The starting binder, a helical miniprotein of 65 residues, covered a mostly helical surface of an archaeal DUF2203 domain-containing protein. This surface mixed exposed leucine, isoleucine and phenylalanine side chains with many charged ones, and had a short strand at one edge. All structures were computed, and whether an edit raised or lowered binding was a prediction that no measurement confirmed.

Target sequence: MGASVQSNAVRLFTPREANAMLPALQPLLIELADRHAEREQLEELLIEVEQDTKSRESMRDRIELEVRLDENLAELKQLFEALARHGVEVKDPAIGLIDFHAQRGAELVYLCYKLGEPEVTHWHPLDDGYRGRKPLESEPEMLKI

Starting binder sequence: MEVGQASFIVFLLNRRLKYKRLLRKIKDKGSKEYKKIKRLYKTVEKELKSFPYSEFIKKYGKSLQ

Structure prediction before any mutation:
Amino acid sequence: MGASVQSNAVRLFTPREANAMLPALQPLLIELADRHAEREQLEELLIEVEQDTKSRESMRDRIELEVRLDENLAELKQLFEALARHGVEVKDPAIGLIDFHAQRGAELVYLCYKLGEPEVTHWHPLDDGYRGRKPLESEPEMLKI
Amino acid sequence: MEVGQASFIVFLLNRRLKYKRLLRKIKDKGSKEYKKIKRLYKTVEKELKSFPYSEFIKKYGKSLQ
Repeated sequence: MGASVQSNAVRLFTPREANAMLPALQPLLIELADRHAEREQLEELLIEVEQDTKSRESMRDRIELEVRLDENLAELKQLFEALARHGVEVKDPAIGLIDFHAQRGAELVYLCYKLGEPEVTHWHPLDDGYRGRKPLESEPEMLKI
Repeated sequence: MEVGQASFIVFLLNRRLKYKRLLRKIKDKGSKEYKKIKRLYKTVEKELKSFPYSEFIKKYGKSLQ
């Protein structure tokens, strides 16, 4: 991927560059959402096992759940790191919501993508977030960077 | 600190908050249930201590709202 880092540590994307990266990002986002959902399920199961019994089988199941929870955390960490190496910021792992840094004139902003969307179609100021996102067609100059 | 480290830190902070809320609901602080959730909390705390946490809050604190 050819975009060079400007004078800061943040990689900037045009919408075209962000869209070109989505095929490489999609499998990582799917796995991230899956591992996040798995962690929530393991946490609930751990709580349920604690209510049941003191048997040897219950103790072994609890230890296996704790091992899997540790493995799950390491897997999540690796997925966040892999996404970071692509220069993207994960805003909500459960739904595969990510931001790309982009420039709108002199202002640094985010291009916003959520897993399941066909392409990047929205942006928002750094201070707002997903709820304040705006369509790209209202900001055509961003497309030229 | 890399952008992806900030995202993982936010994930860890959310897990810590969840575990803290669960711990508050358990009346018997000596129970196995409490101890297992406390272990999860301590694991996340250990991961958070490996990052410059104060610098993170200064830089990204507003985005957590």

## Variant 1

L12F and R15K altered the binder's first helix, and E33D its second. Leu12 had grazed target Leu73, Arg15 had paired with target Glu43 near target Arg39, and Glu33 had brushed target Ile47 and Glu50. The predicted effect was strongly negative. The binder repositioned, with Phe12 free, Lys15 paired with target Glu66, and Asp33 meeting target Arg60 and Ile63. No single edit could be blamed.

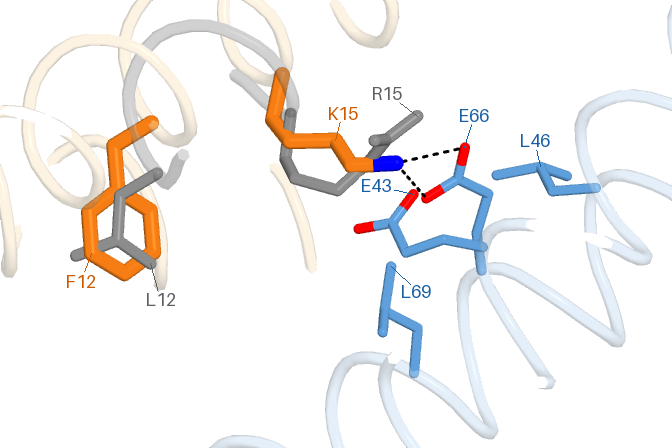
R15K and L12F near target Glu43, Leu46, Glu66 and Leu69, with the old binder overlaid on the new pose (old side chains gray, new orange, target residues blue). The close-ups each come from a single predicted structure, whose polar contacts are dashed; the discussion ignores those that don't recur across predictions.

## Variant 2

V3D, F8V and K32R replaced a valine resting on target Glu89, a phenylalanine against target Leu73, Lys77 and Phe80, and a lysine near target Arg62. The variant was far inferior by the score. The binder shifted, and none of the new residues held a contact. Valine may have been too small to replace the ring, and Asp3 may have been repelled by target Glu89.

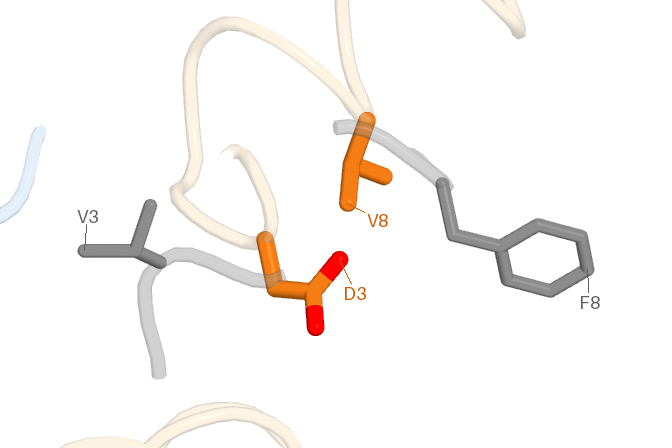
F8V and V3D, with the old binder overlaid on the new pose.

## Variant 3

F8Q alone changed the binder ring lying against target Leu73, Lys77 and Phe80. This edit was expected to hurt. Gln8 found no lasting partner and the binding geometry changed, suggesting that this patch needed a broad nonpolar face, which an amide lacks.

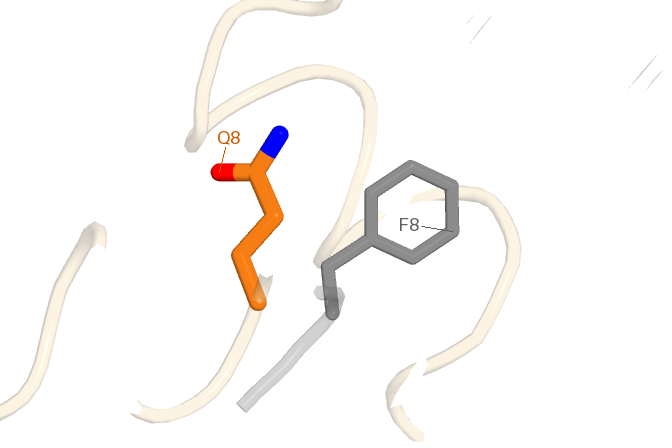
F8Q, with the old binder overlaid on the new pose.

## Variant 4

S7Y, F8L and L22A all fell in the first helix. Besides Phe8, they replaced Ser7, which nestled against target Phe80 and Val90 and hydrogen-bonded to the latter's backbone, and Leu22, which skimmed target Ile47. The predicted effect was negative. The binder settled elsewhere with none of these positions engaged. Tyrosine may have crowded the serine's site, although the edits were not separated.

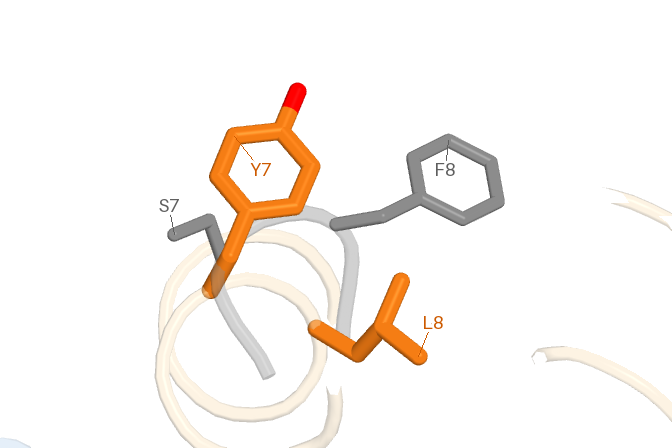
F8L and S7Y, with the old binder overlaid on the new pose.

## Variant 5

K32E reversed the charge of a second-helix lysine that sat near the likewise positive target Arg62. It was expected to hurt badly, and the complex could not be modelled reliably. The earlier contacts did not explain this, since removing a repulsion would ordinarily be favorable.

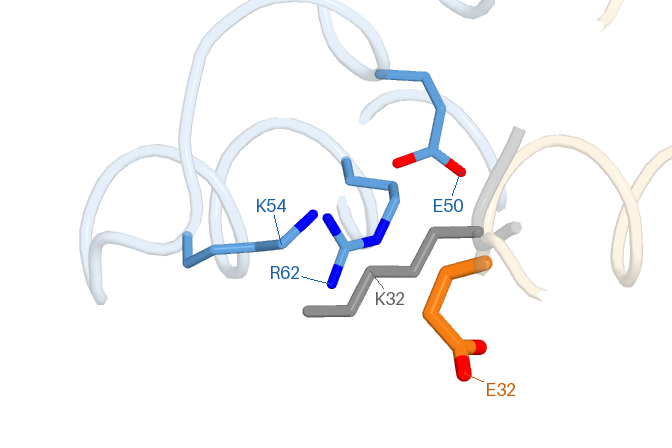
K32E overlaid on the earlier pose, near target Glu50, Lys54 and Arg62.

## Variant 6

V3K, F11L and K36I came together. Binder Val3 had touched target Glu89, and Phe11 target His36, Leu76 and Phe80. Lys36 had lain along target Leu46, Glu50 and Arg62, hydrogen-bonding to the Leu46 backbone. By the score, the variant was greatly inferior. In a rearranged complex, Lys3 was unengaged, Leu11 met target Arg39 and Leu73, and Ile36 met target Ile63. Losing the ring or the hydrogen bond may have unseated the binder.

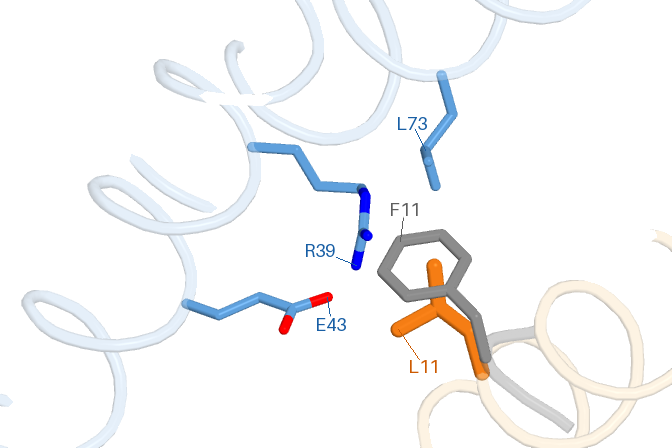
F11L near target Arg39, Glu43 and Leu73, with the old binder overlaid on the new pose.

## Variant 7

S7W, E33N and E47D replaced the serine bonded to target Val90, the glutamate brushing target Ile47, and a glutamate salt-bridged to target Lys77. The predicted effect was sharply negative, and no dependable placement emerged. Tryptophan may not have fitted, and the shorter aspartate may not have reached the lysine.

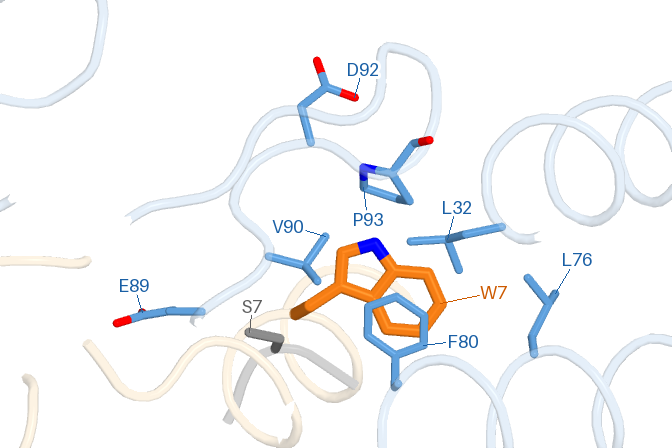
S7W overlaid on the earlier pose, near target Leu76, Phe80 and Val90.

## Variant 8

E33K reversed the charge of the second-helix residue that lightly touched target Ile47 and Glu50. The predicted effect was positive, and this became the best design so far. Lys33 rested against target Ile47. Its long carbon chain probably covered that nonpolar side chain, while its charge suited the acidic surroundings.

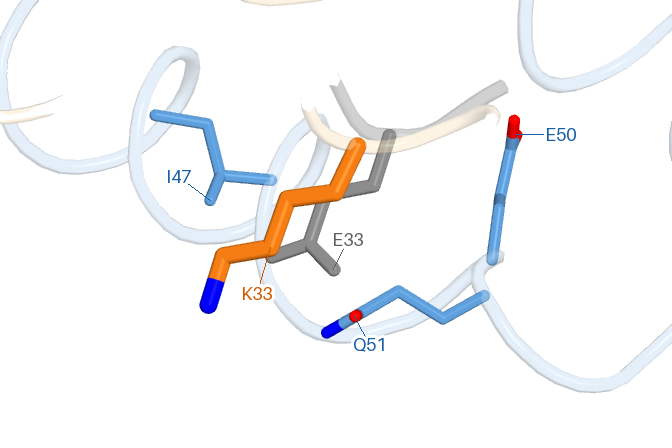
E33K beside target Ile47, Glu50 and Gln51.

## Variant 9

S54K altered a third-helix serine with no persistent contact to the target. The predicted effect was neutral, and the edit was not kept. Lys54 also stayed clear of the target, which probably explained the indifference.

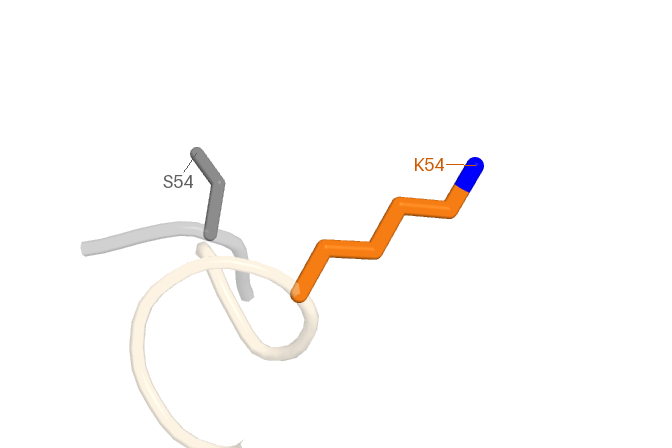
S54K, with the old binder overlaid on the new pose.

## Variant 10

R24K exchanged one positive residue for another at a first-helix position outside the interface. The variant was about equal by the score and was set aside. Lys24 gained no partner, and binder Leu40 lost contact with target Leu69 at no evident cost.

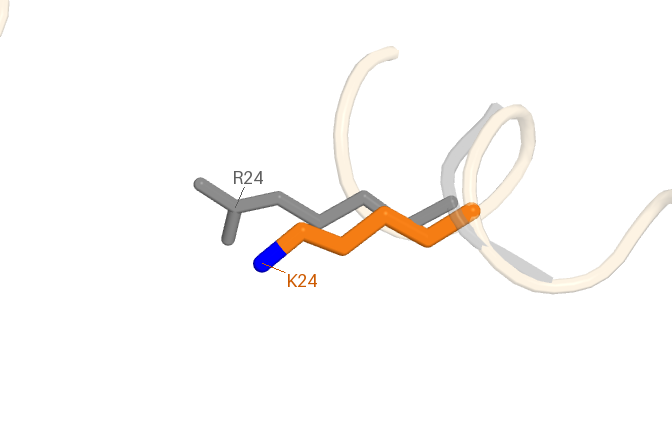
R24K, with no target residue close enough to draw.

## Variant 11

S7W, F11M and Y19R replaced two binder residues touching target Phe80 and a tyrosine hydrogen-bonded to target Arg39 and Glu43. The combination was expected to hurt severely. The binder moved, bringing Trp7 against target Arg39, Leu76 and Phe80, Met11 against target Glu43, and Arg19 into salt bridges with target Glu66 and Asp70. These contacts apparently could not replace the original fit.

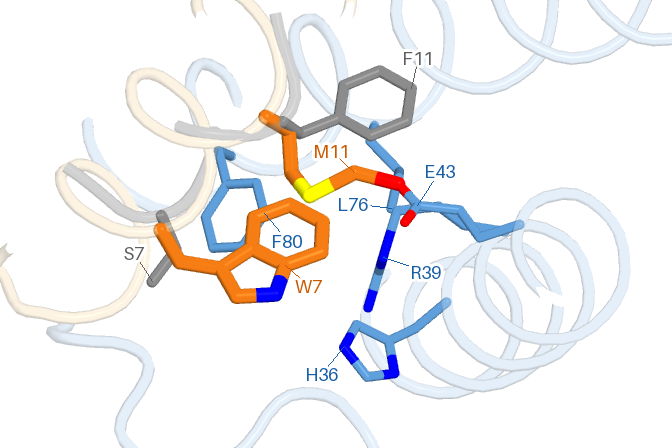
S7W and F11M near target His36, Arg39, Glu43, Leu76 and Phe80, with the old binder overlaid on the new pose.

## Variant 12

S7E, K33E and R39K changed the serine at target Val90, the lysine on target Ile47, and a binder arginine paired with target Glu66 and Asp70. The variant was much inferior by the score, and its placement was uncertain. It undid a favorable edit and put a charge at the serine's largely nonpolar site, both plausible contributors.

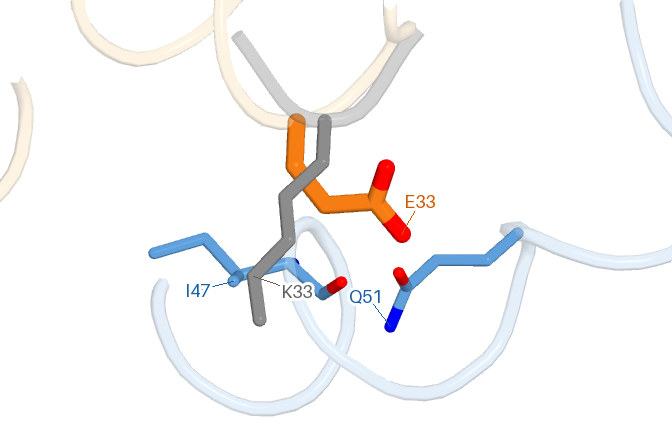
K33E overlaid on the earlier pose, near target Ile47 and Gln51.

## Variant 13

L22R replaced the first-helix leucine that grazed target Ile47. It was expected neither to help nor to hurt, and was not retained. Arg22 leaned on target Ile47 and formed salt bridges with target Glu44 and Glu48, while binder Leu40 reached target Glu43 and binder Glu47 reached target Leu73. However, binder Arg39 lost its bridge to target Asp70, perhaps offsetting the gains.

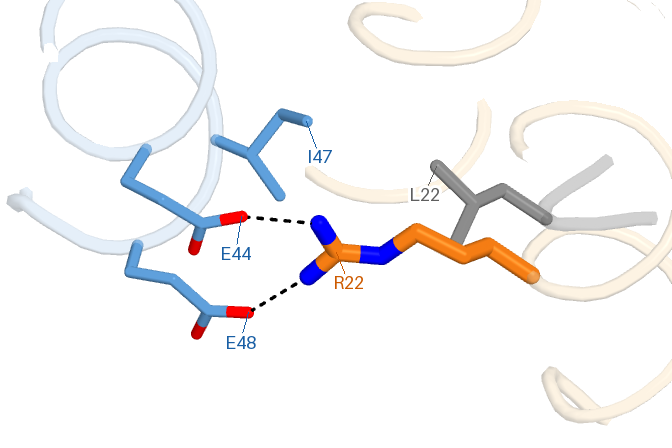
L22R beside target Glu44, Ile47 and Glu48.

## Variant 14

E2N, R39Y and Y60K changed the binder's opening loop, second helix and third helix. Only Arg39 had engaged the target, pairing with Glu66 and Asp70. The variant was superior by the score, and all three edits passed into the best design so far. Tyr39 lay against target Glu66 and hydrogen-bonded to its backbone and to target Asp70. Asn2 brushed target Ala84, and Lys60 remained free. The tyrosine offered a plausible explanation, but its contribution was not isolated.

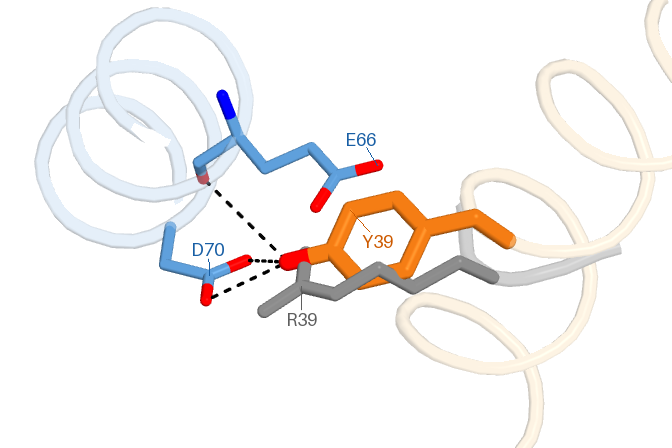
R39Y beside target Glu66 and Asp70.

## Variant 15

N2Y, K36W and L40I replaced the asparagine near target Ala84, the lysine bonded to the target Leu46 backbone, and a leucine against target Leu46, Ile47 and Leu69. The predicted effect was negative. Tyr2 was unengaged, Trp36 covered target Leu46, Val49 and Arg62 without the hydrogen bond, and Ile40 retained only Leu46. Binder Lys33 also lost a salt bridge to target Glu48, and binder Lys32 approached target Arg62. The added bulk apparently did not make up for these losses.

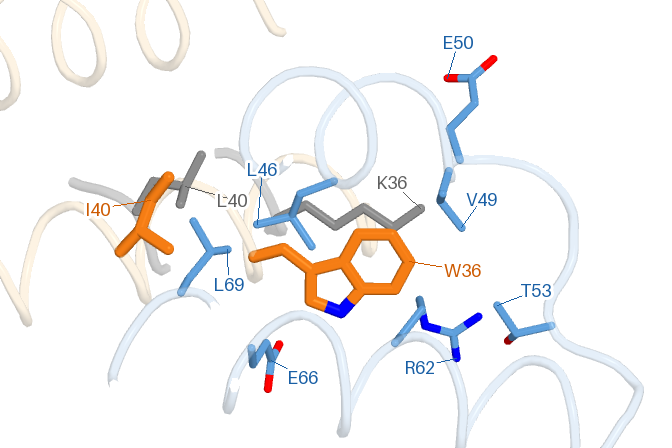
K36W and L40I near target Leu46, Val49, Arg62 and Leu69.

## Variant 16

F8E, R15S and E47Q replaced the ring on target Leu73, Lys77 and Phe80, the arginine now paired with target Glu40 and Glu43, and the glutamate paired with target Lys77. They were expected to hurt greatly. The binder docked differently, with none of the new residues engaged, probably because nonpolar packing and charge pairing were removed together.

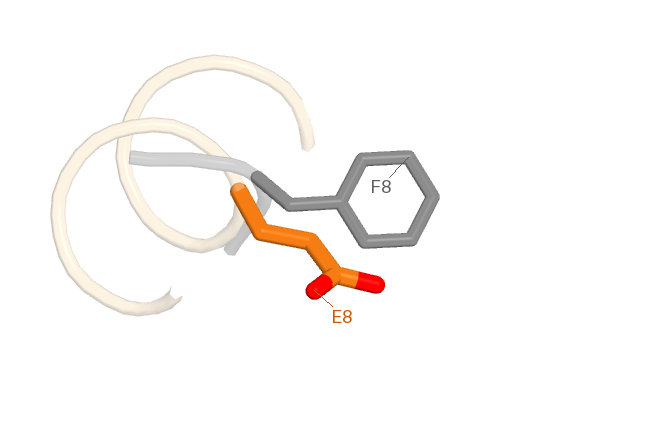
F8E, with the old binder overlaid on the new pose.

## Variant 17

S7F alone changed the binder serine tucked against target Phe80 and Val90. The predicted effect was strongly negative, leaving no trustworthy model of the complex. Together with the earlier tyrosine, tryptophan and glutamate variants, this suggested that the site needed a small side chain, its hydrogen bond to the target backbone, or both.

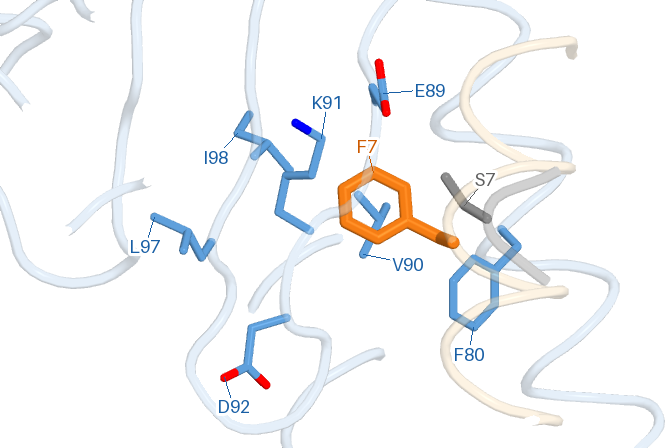
S7F overlaid on the earlier pose, near target Phe80, Glu89 and Val90.

## Variant 18

K18E reversed the charge of a first-helix lysine salt-bridged to target Glu40 and Glu43. The score was essentially unchanged, and the edit was not adopted. Glu18 held no contact, and binder Arg15 lost its bridge to target Glu40. These pairings apparently contributed little, perhaps because water competed for them.

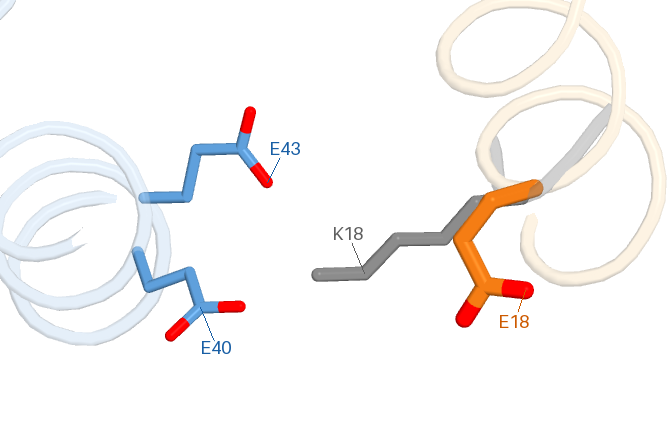
K18E near target Glu40 and Glu43.

## The final design

Variant 14 was the best overall, carrying E2N, E33K, R39Y and Y60K. It was far superior to the start by the score, and its interface was predicted with confidence.

Final binder sequence: MNVGQASFIVFLLNRRLKYKRLLRKIKDKGSKKYKKIKYLYKTVEKELKSFPYSEFIKKKGKSLQ

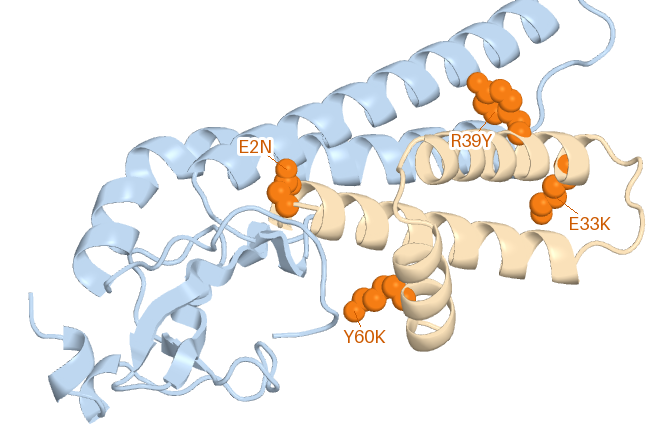
The final complex, with the target pale blue, the binder pale orange and side chains differing from the start as orange spheres.

On the binder's first helix, the predictions favored a small hydrogen-bonding residue at position 7, facing the target Val90 backbone, with phenylalanines at 8 and 11 against the patch around target Phe80. Single edits supported Ser7 and Phe8, whereas Phe11 was changed only in combinations. The same limit applied to binder Arg15 and Tyr19, which engaged target Glu43.

On the second helix, the predictions favored lysine over glutamate at 32 and 33, the latter reaching target Ile47 and Glu48. With evidence only from combined edits, they also favored Lys36 at the target Leu46 backbone, Leu40 against target Leu46, Ile47 and Leu69, Tyr39 at target Glu66 and Asp70, and Glu47 opposite target Lys77.

The predictions argued against bulk or charge at binder position 7, loss of the ring at 8, and acidic residues at 32 or 33. Binder positions 18, 22, 24 and 54 tolerated the edits tried, and extra salt bridges did not by themselves improve predicted binding.